# Mutating a nanobody against an Azospirillaceae antitoxin domain protein

The target is an antitoxin Xre/MbcA/ParS-like toxin-binding domain-containing protein from Azospirillaceae.

Target sequence: MLDFNAMLDSDAAFDRAVEVLGTVERAMDWMQCKDSALGARPRDLVNTGDGLAQVLHCLRRIELDQRV

Starting nanobody, numbered sequentially along the chain: QVQLVESGGGLVQAGDSLRLSCAASGRTSIIYAMAWFRQAPGKEREFVAAISMVFDNTYYADSVRGRFTISKDNAKNTVNLRMNSLKSEDTAIYYCAAALRPRGRLGGLPGGYDYWGQGTQVTVSS

Computed backbone of the complex, before any changes:
């Protein structure tokens, strides 16, 4: 049975990254490069226990900084 | 845009293995996921396997789970389908597809994909 009935947390984090960073390409790059605030690549954190919350929090901080 | 080209199809015997490849070109940096679908004569195109290009999550149809493996090669912008323990019911045209965003439950349906290859024939004789 395919399990496409629910959005994965990683999919939702990606959509959030697109919203915050403005483009799919920027979201792709951000997910795959080590972020200094996170100390890891976001893609490596989103499927971990506390890592998803860290990624979403980081995106929220970026969003707030953009609204100076 | 994005272009997809499948390769690796052919005629094999039941129990054999085969490896399909899908090479992506054009604006490949925006591909979120790639998938394989297949279509047997007289049947609708059905989902086989998919992989997230960002998170490496993999998805398989129940009929192929444990026998087929989807993988990616980021250096070559390719996605591979290694098919083991092939059966006559695996005979079909295999299509590569790409999605530019997460599709949720549509990821198992052809309508969830934005770009398609031309297809490659796989024939499994008994």
């Amino acid at each position: 049975m395919l399990d496409f009935n629910a959005m994965l947390d990683s999919d939702a984090a990606f959509d959030r990254a697109v919203e915050v960073l403005g483009t799919v390409e920027r979201a792709m790059d951000w997910m795959q490069c080590k972020d200094s605030a996170l100390g890891a690549r976001p893609r490596d954190l989103v499927n971990t226990g506390d890592g998803l919350a860290q990624v979403l929090h980081c995106l929220r901080r970026i969003e707030l900084d953009q609204r100076v | 845009q994005v272009q997809l080209v499948e390769s690796g199809g052919g005629l094999v015997q039941a129990g054999d293995s085969l490896r399909l490849s899908c090479a992506a070109s054009g604006r490949t940096s925006i591909i979120y996921a790639m998938a394989w679908f297949r279509q047997a004569p007289g049947k609708e195109r059905e989902f086989v396997a998919a992989i997230s290009m960002v998170f490496d999550n993999t998805y398989y149809a129940d009929s192929v789970r444990g026998r087929f493996t989807i993988s990616k090669d980021n250096a070559k912008n390719t996605v591979n389908l290694r098919m083991n323990s092939l059966k006559s019911e695996d005979t079909a045209i295999y299509y590569c597809a790409a999605a530019l965003r997460p599709r949720g439950r549509l990821g198992g349906l052809p309508g969830g994909y934005d770009y398609w290859g031309q297809g490659t024939q796989v024939t499994v004789s008994s």

All structures and outcomes here were computed, and none was measured.

## D56H

D56H, in the nanobody's CDR2, was predicted to destabilize the complex. D56 had formed a salt bridge with target R43, whereas histidine offered only a hydrogen bond. Losing the negative charge probably weakened that pairing, and the starting design remained the running best.

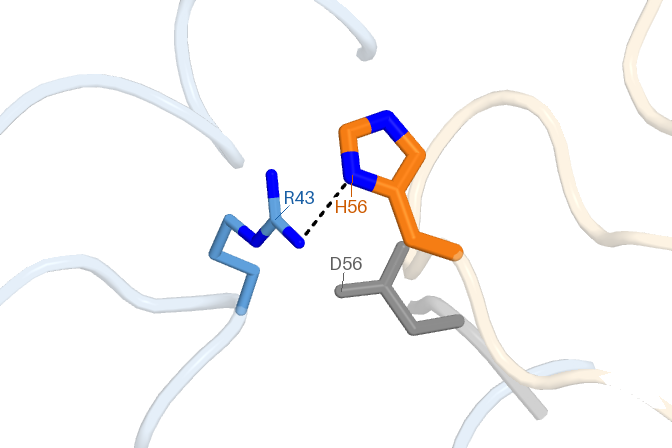
D56H beside R43, with the old side chain in gray, the new one in orange and target residues in blue. Each close-up shows one of several predicted models, with close polar atoms joined by dashes; the text counts only contacts that most of the models share.

## A33R/G104N/L106T

Together, A33R/G104N/L106T were predicted to stabilize the complex, giving a new running best. In CDR1, A33 had made no lasting contact, but arginine reached target F4 and formed a salt bridge with target D11. In CDR3, N104 packed against target M7, while T106 only grazed the target. The new charge pair was a plausible contributor, though this variant could not separate the three mutations.

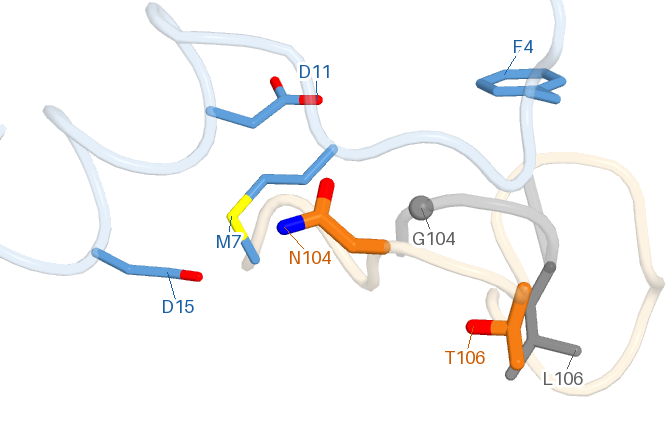
G104N/L106T with target F4, M7, D11 and D15.

## G108L

The CDR3 mutation G108L was also predicted to stabilize the complex and was carried forward. Glycine had hardly reached target F4, and leucine packed against it, while nanobody R33 and F47 lost their contacts with that ring. A larger nonpolar side chain seemed to suit this hydrophobic patch.

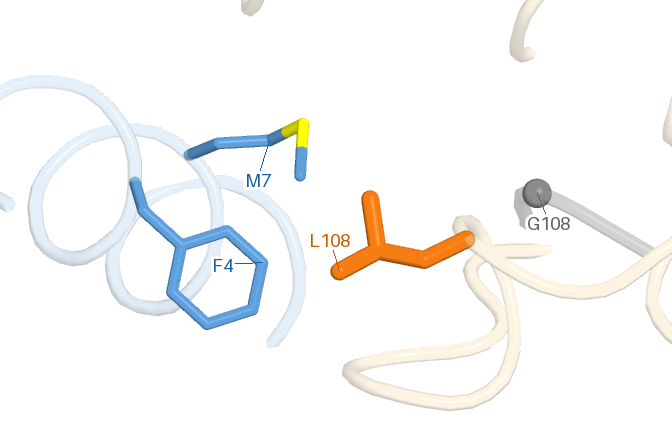
G108L with target F4 and M7.

## R33Y

With R33Y, the prediction was a strongly destabilized complex, so arginine stayed. Tyrosine still hydrogen-bonded to target D11 but could not form a salt bridge, suggesting that the positive charge mattered.

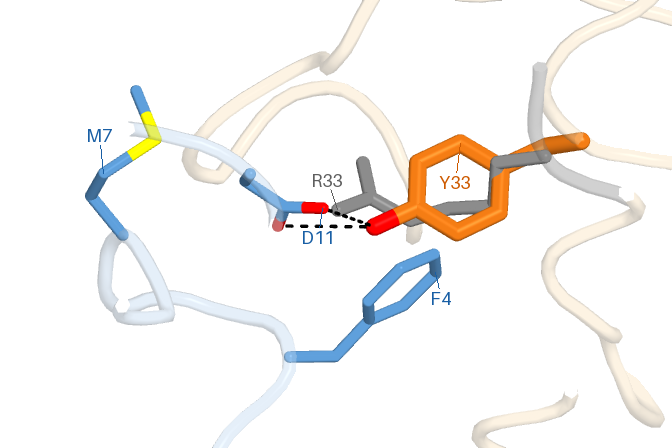
R33Y with target F4, M7 and D11.

## N104G/L109E/G111S

N104G/L109E/G111S left predicted stability essentially unchanged and was not kept. N104 had been making a backbone hydrogen bond to target D11, whereas glycine only brushed L8 and D11. CDR3 positions 109 and 111 had no persistent target contact before or after. That hydrogen bond appeared dispensable, at least in this combination.

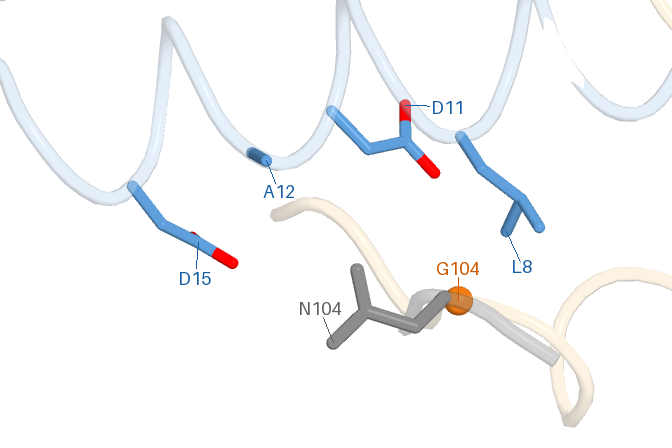
N104G with target L8, D11, A12 and D15.

## Y59W

Y59W, in CDR2, was predicted to destabilize the complex and was dropped. Tyrosine had rested against target D3, F4 and M7, but tryptophan kept only M7. The bulkier ring may have fitted this helical surface less well.

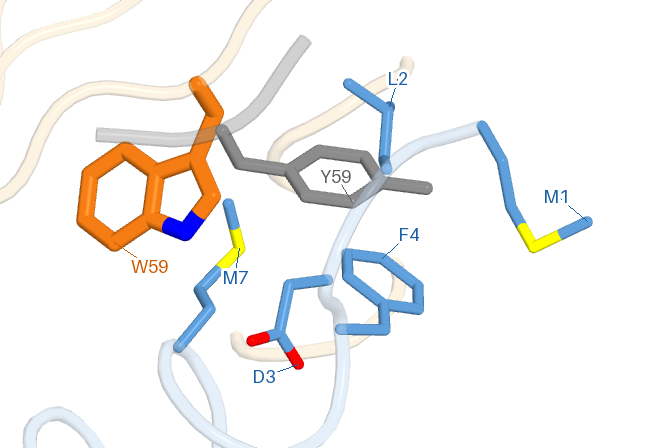
Y59W with target M1, L2, D3, F4 and M7.

## S52N/A99D

The pair S52N/A99D was predicted to stabilize the complex and joined the running best. In CDR2, N52 lightly touched target S10 and D11, where serine had made no lasting contact. CDR3 position 99 engaged the target with neither residue, and nanobody R101 actually lost a salt bridge to target D15. The contacts did not explain the gain.

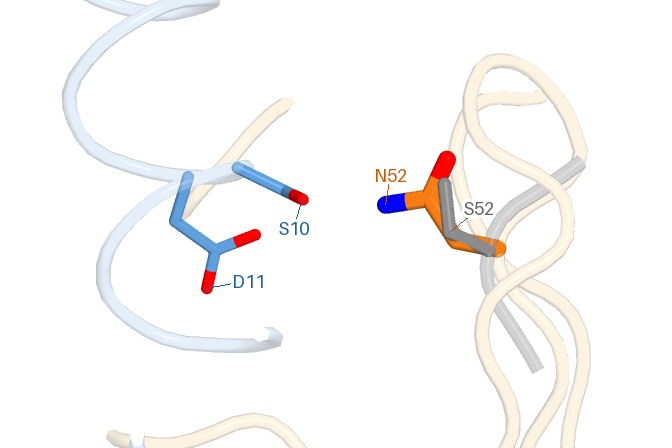
S52N with target S10 and D11.

## Y32S/D56N/Y59F

Y32S/D56N/Y59F was predicted to destabilize the complex severely and was discarded. No reliable binding arrangement emerged. In CDR1, Y32 had hydrogen-bonded to target D11 and the S10 backbone while packing against F14 and M28. The mutations removed that ring, the charge facing target R43 and the hydroxyl of Y59 all at once, so none could be singled out.

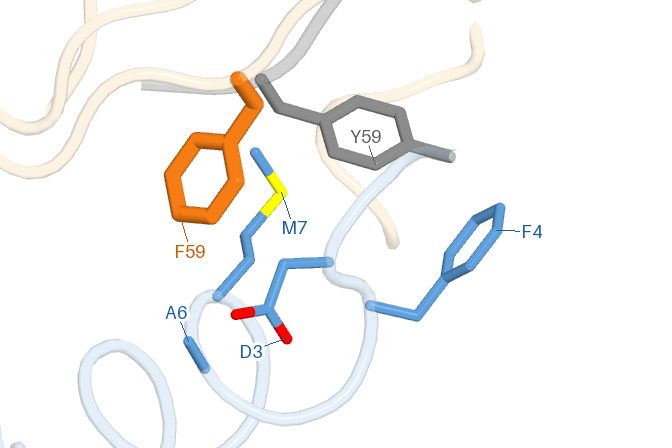
Y59F with target D3, F4, A6 and M7.

## N57T

For N57T, in CDR2, the modelled effect was to destabilize the complex, and asparagine was retained. Its amide had accompanied hydrogen bonds to target S10 and the A6 backbone, whereas the shorter, branched threonine merely grazed target N47. Nanobody Y59 also lost target D3 and F4, and framework R65 lost its salt bridge to D3. N57 may therefore have helped seat this whole side of the nanobody.

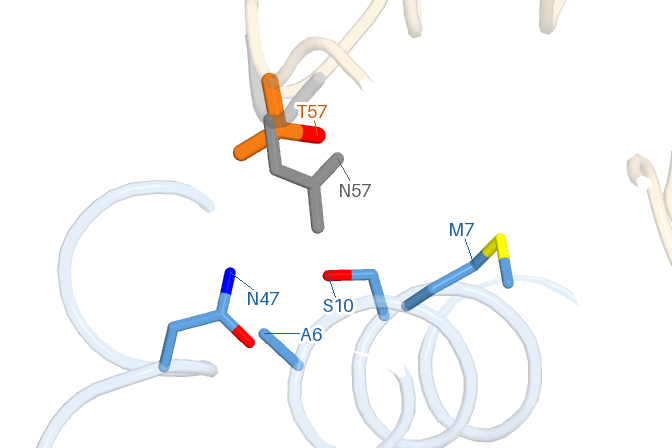
N57T with target A6, M7, S10 and N47.

## Y32D

Y32D alone was predicted to destabilize the complex greatly, leaving the running best as it was. The variant could not be placed on the target with confidence. Aspartate lacked the ring that had covered target F14 and M28, and it would probably repel target D11, tyrosine's hydrogen-bond partner.

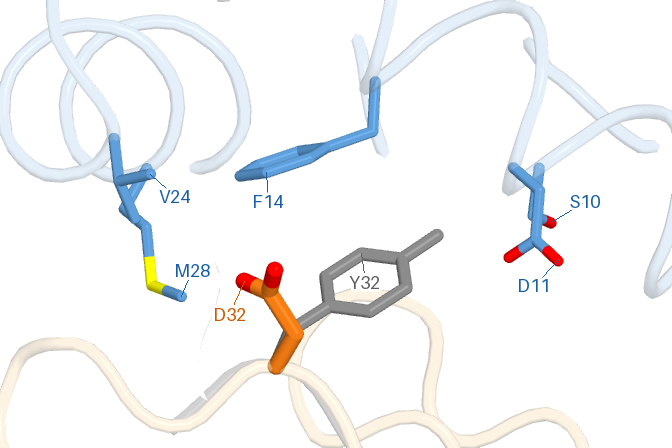
Y32D laid onto the earlier design's pose, with target S10, D11, F14, V24 and M28.

## R33E/V54P/N57T

A large predicted destabilization followed R33E/V54P/N57T, which was set aside. The nanobody shifted on the target, and neither E33 nor T57 held a contact. In CDR2, P54 kept valine's backbone hydrogen bond to target R43 and its packing on M28, but exchanged M31 for F14. Reversing the charge near target D11 was a likely liability, and N57T had already been unfavorable alone. Proline's own effect remained unknown.

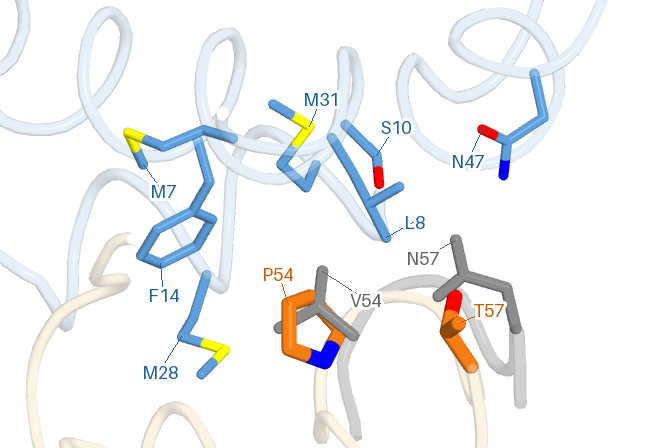
V54P/N57T with target M7, L8, S10, F14, M28, M31 and N47.

## N52S/N57K

N52S/N57K was predicted to destabilize the complex sharply and went no further. S52 lost asparagine's faint target contacts, and K57 lay against target N47 instead of hydrogen-bonding to A6 and S10. This was consistent with a preference for asparagine at 57, although the reversion at 52 may have contributed.

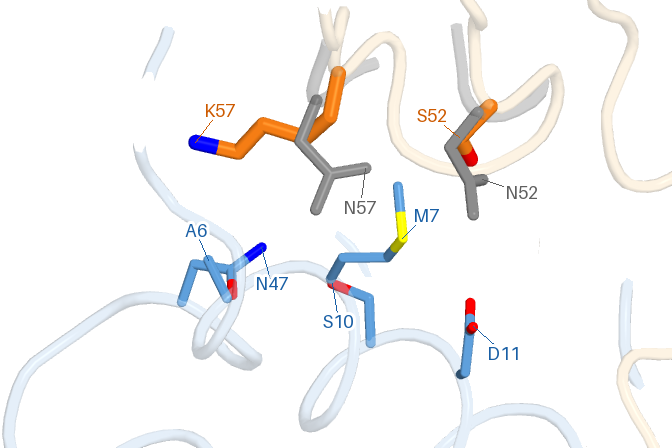
N52S/N57K with target A6, M7, S10, D11 and N47.

## P102S

In CDR3, P102S was predicted to stabilize the complex and became the running best. Proline had packed against target D11, F14 and D15, yet serine made no lasting contact. Instead, neighboring R101 packed against D11 and F14 and gained a salt bridge to D11. Removing the rigid proline may have let the loop bring this arginine onto the acidic patch.

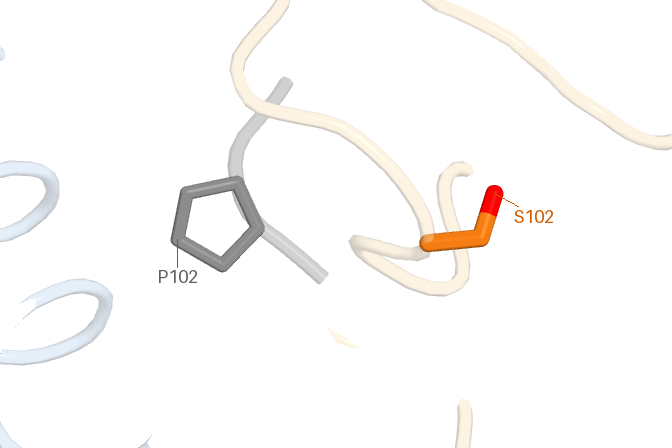
P102S, with the old binder laid onto the new pose and no target residue close enough to be drawn.

## R33N

R33N was computed to destabilize the complex heavily, so arginine again stayed. The salt bridge to target D11 vanished, the nanobody shifted, and its Y32 and N57 lost their hydrogen bonds to target S10, with N57 also losing A6. Like tyrosine and glutamate, asparagine lacked the positive charge that seemed to anchor this position.

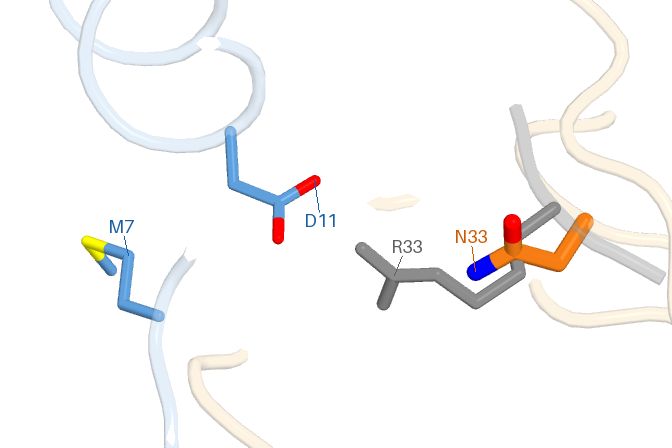
R33N with target M7 and D11.

## T58P/Y59F/L108F

The combination T58P/Y59F/L108F was predicted to destabilize the complex and was not adopted. F108 added target F4 to the M7 contact that leucine now made, but F59 lost F4 and P58 lost threonine's light touch on target D3. Nanobody N57 also lost both hydrogen bonds. Proline might have distorted CDR2, though its effect was not isolated.

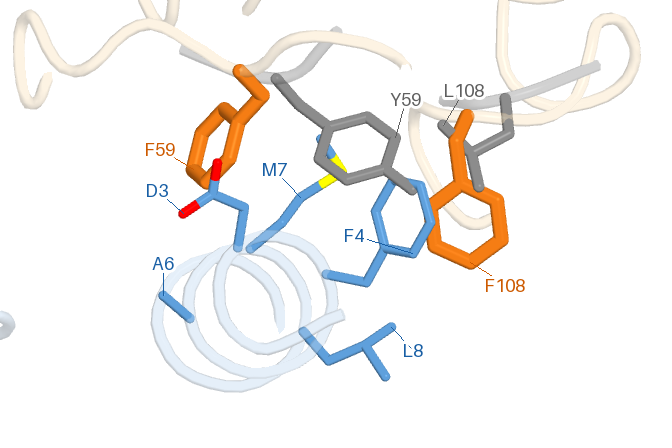
Y59F/L108F with target D3, F4, A6, M7 and L8.

## I31L

I31L, in CDR1, made no appreciable difference to predicted stability, and isoleucine was kept. Both similarly sized side chains only skimmed target M28, which probably explained the tolerance.

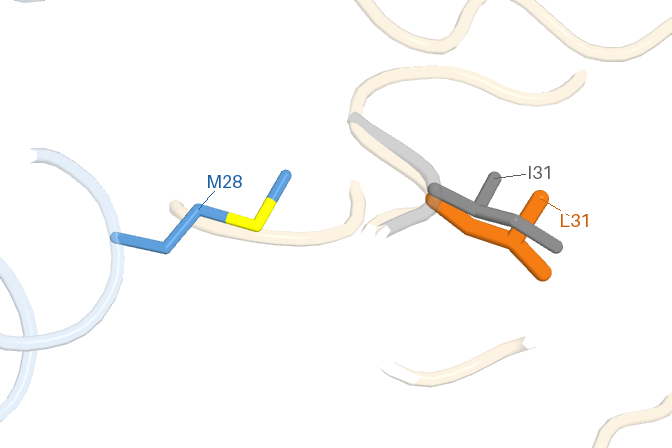
I31L with target M28.

## The final design

The best design overall carried A33R/S52N/A99D/P102S/G104N/L106T/G108L. It was predicted to form a far more stable complex than the starting nanobody, with a confidently modelled interface.

Final sequence: QVQLVESGGGLVQAGDSLRLSCAASGRTSIIYRMAWFRQAPGKEREFVAAINMVFDNTYYADSVRGRFTISKDNAKNTVNLRMNSLKSEDTAIYYCAADLRSRNRTGLLPGGYDYWGQGTQVTVSS

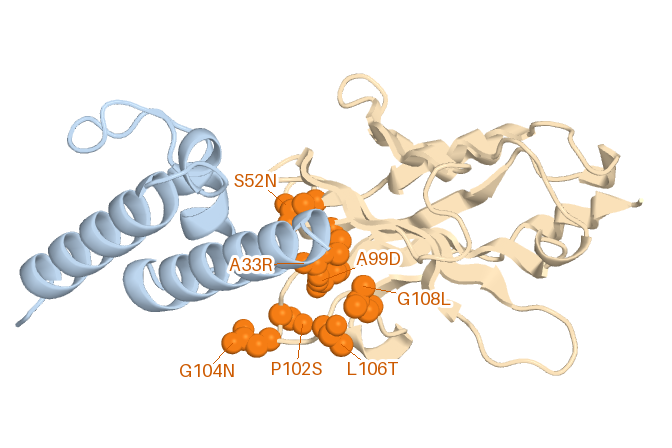
The whole final complex, with the target in pale blue, the nanobody in pale orange and side chains that differ from the start as orange spheres.

## What this target wants from a binder

The predictions favor positive charge facing the target's acidic helix: binder R33 pairs with target D11, and R101 with D11 and D15. Serine is preferred to proline at binder position 102, apparently to accommodate R101. Opposite target R43, they favor the negative charge of D56.

They also favor side chains that combine fit with hydrogen bonding. Binder Y32 covers target F14 while bonding to S10 and D11, and N57 bonds to target A6 and S10. Tyrosine at 59 and leucine at 108 suit the target's F4/M7 patch. Binder V54 and F55 supply hydrophobic packing around target M28, M31, F14 and V46, though neither was tested alone.

The changes to avoid, by these predictions, are removing the charge at binder position 33 or 56, putting an acid in place of Y32, replacing N57 and enlarging Y59 to tryptophan.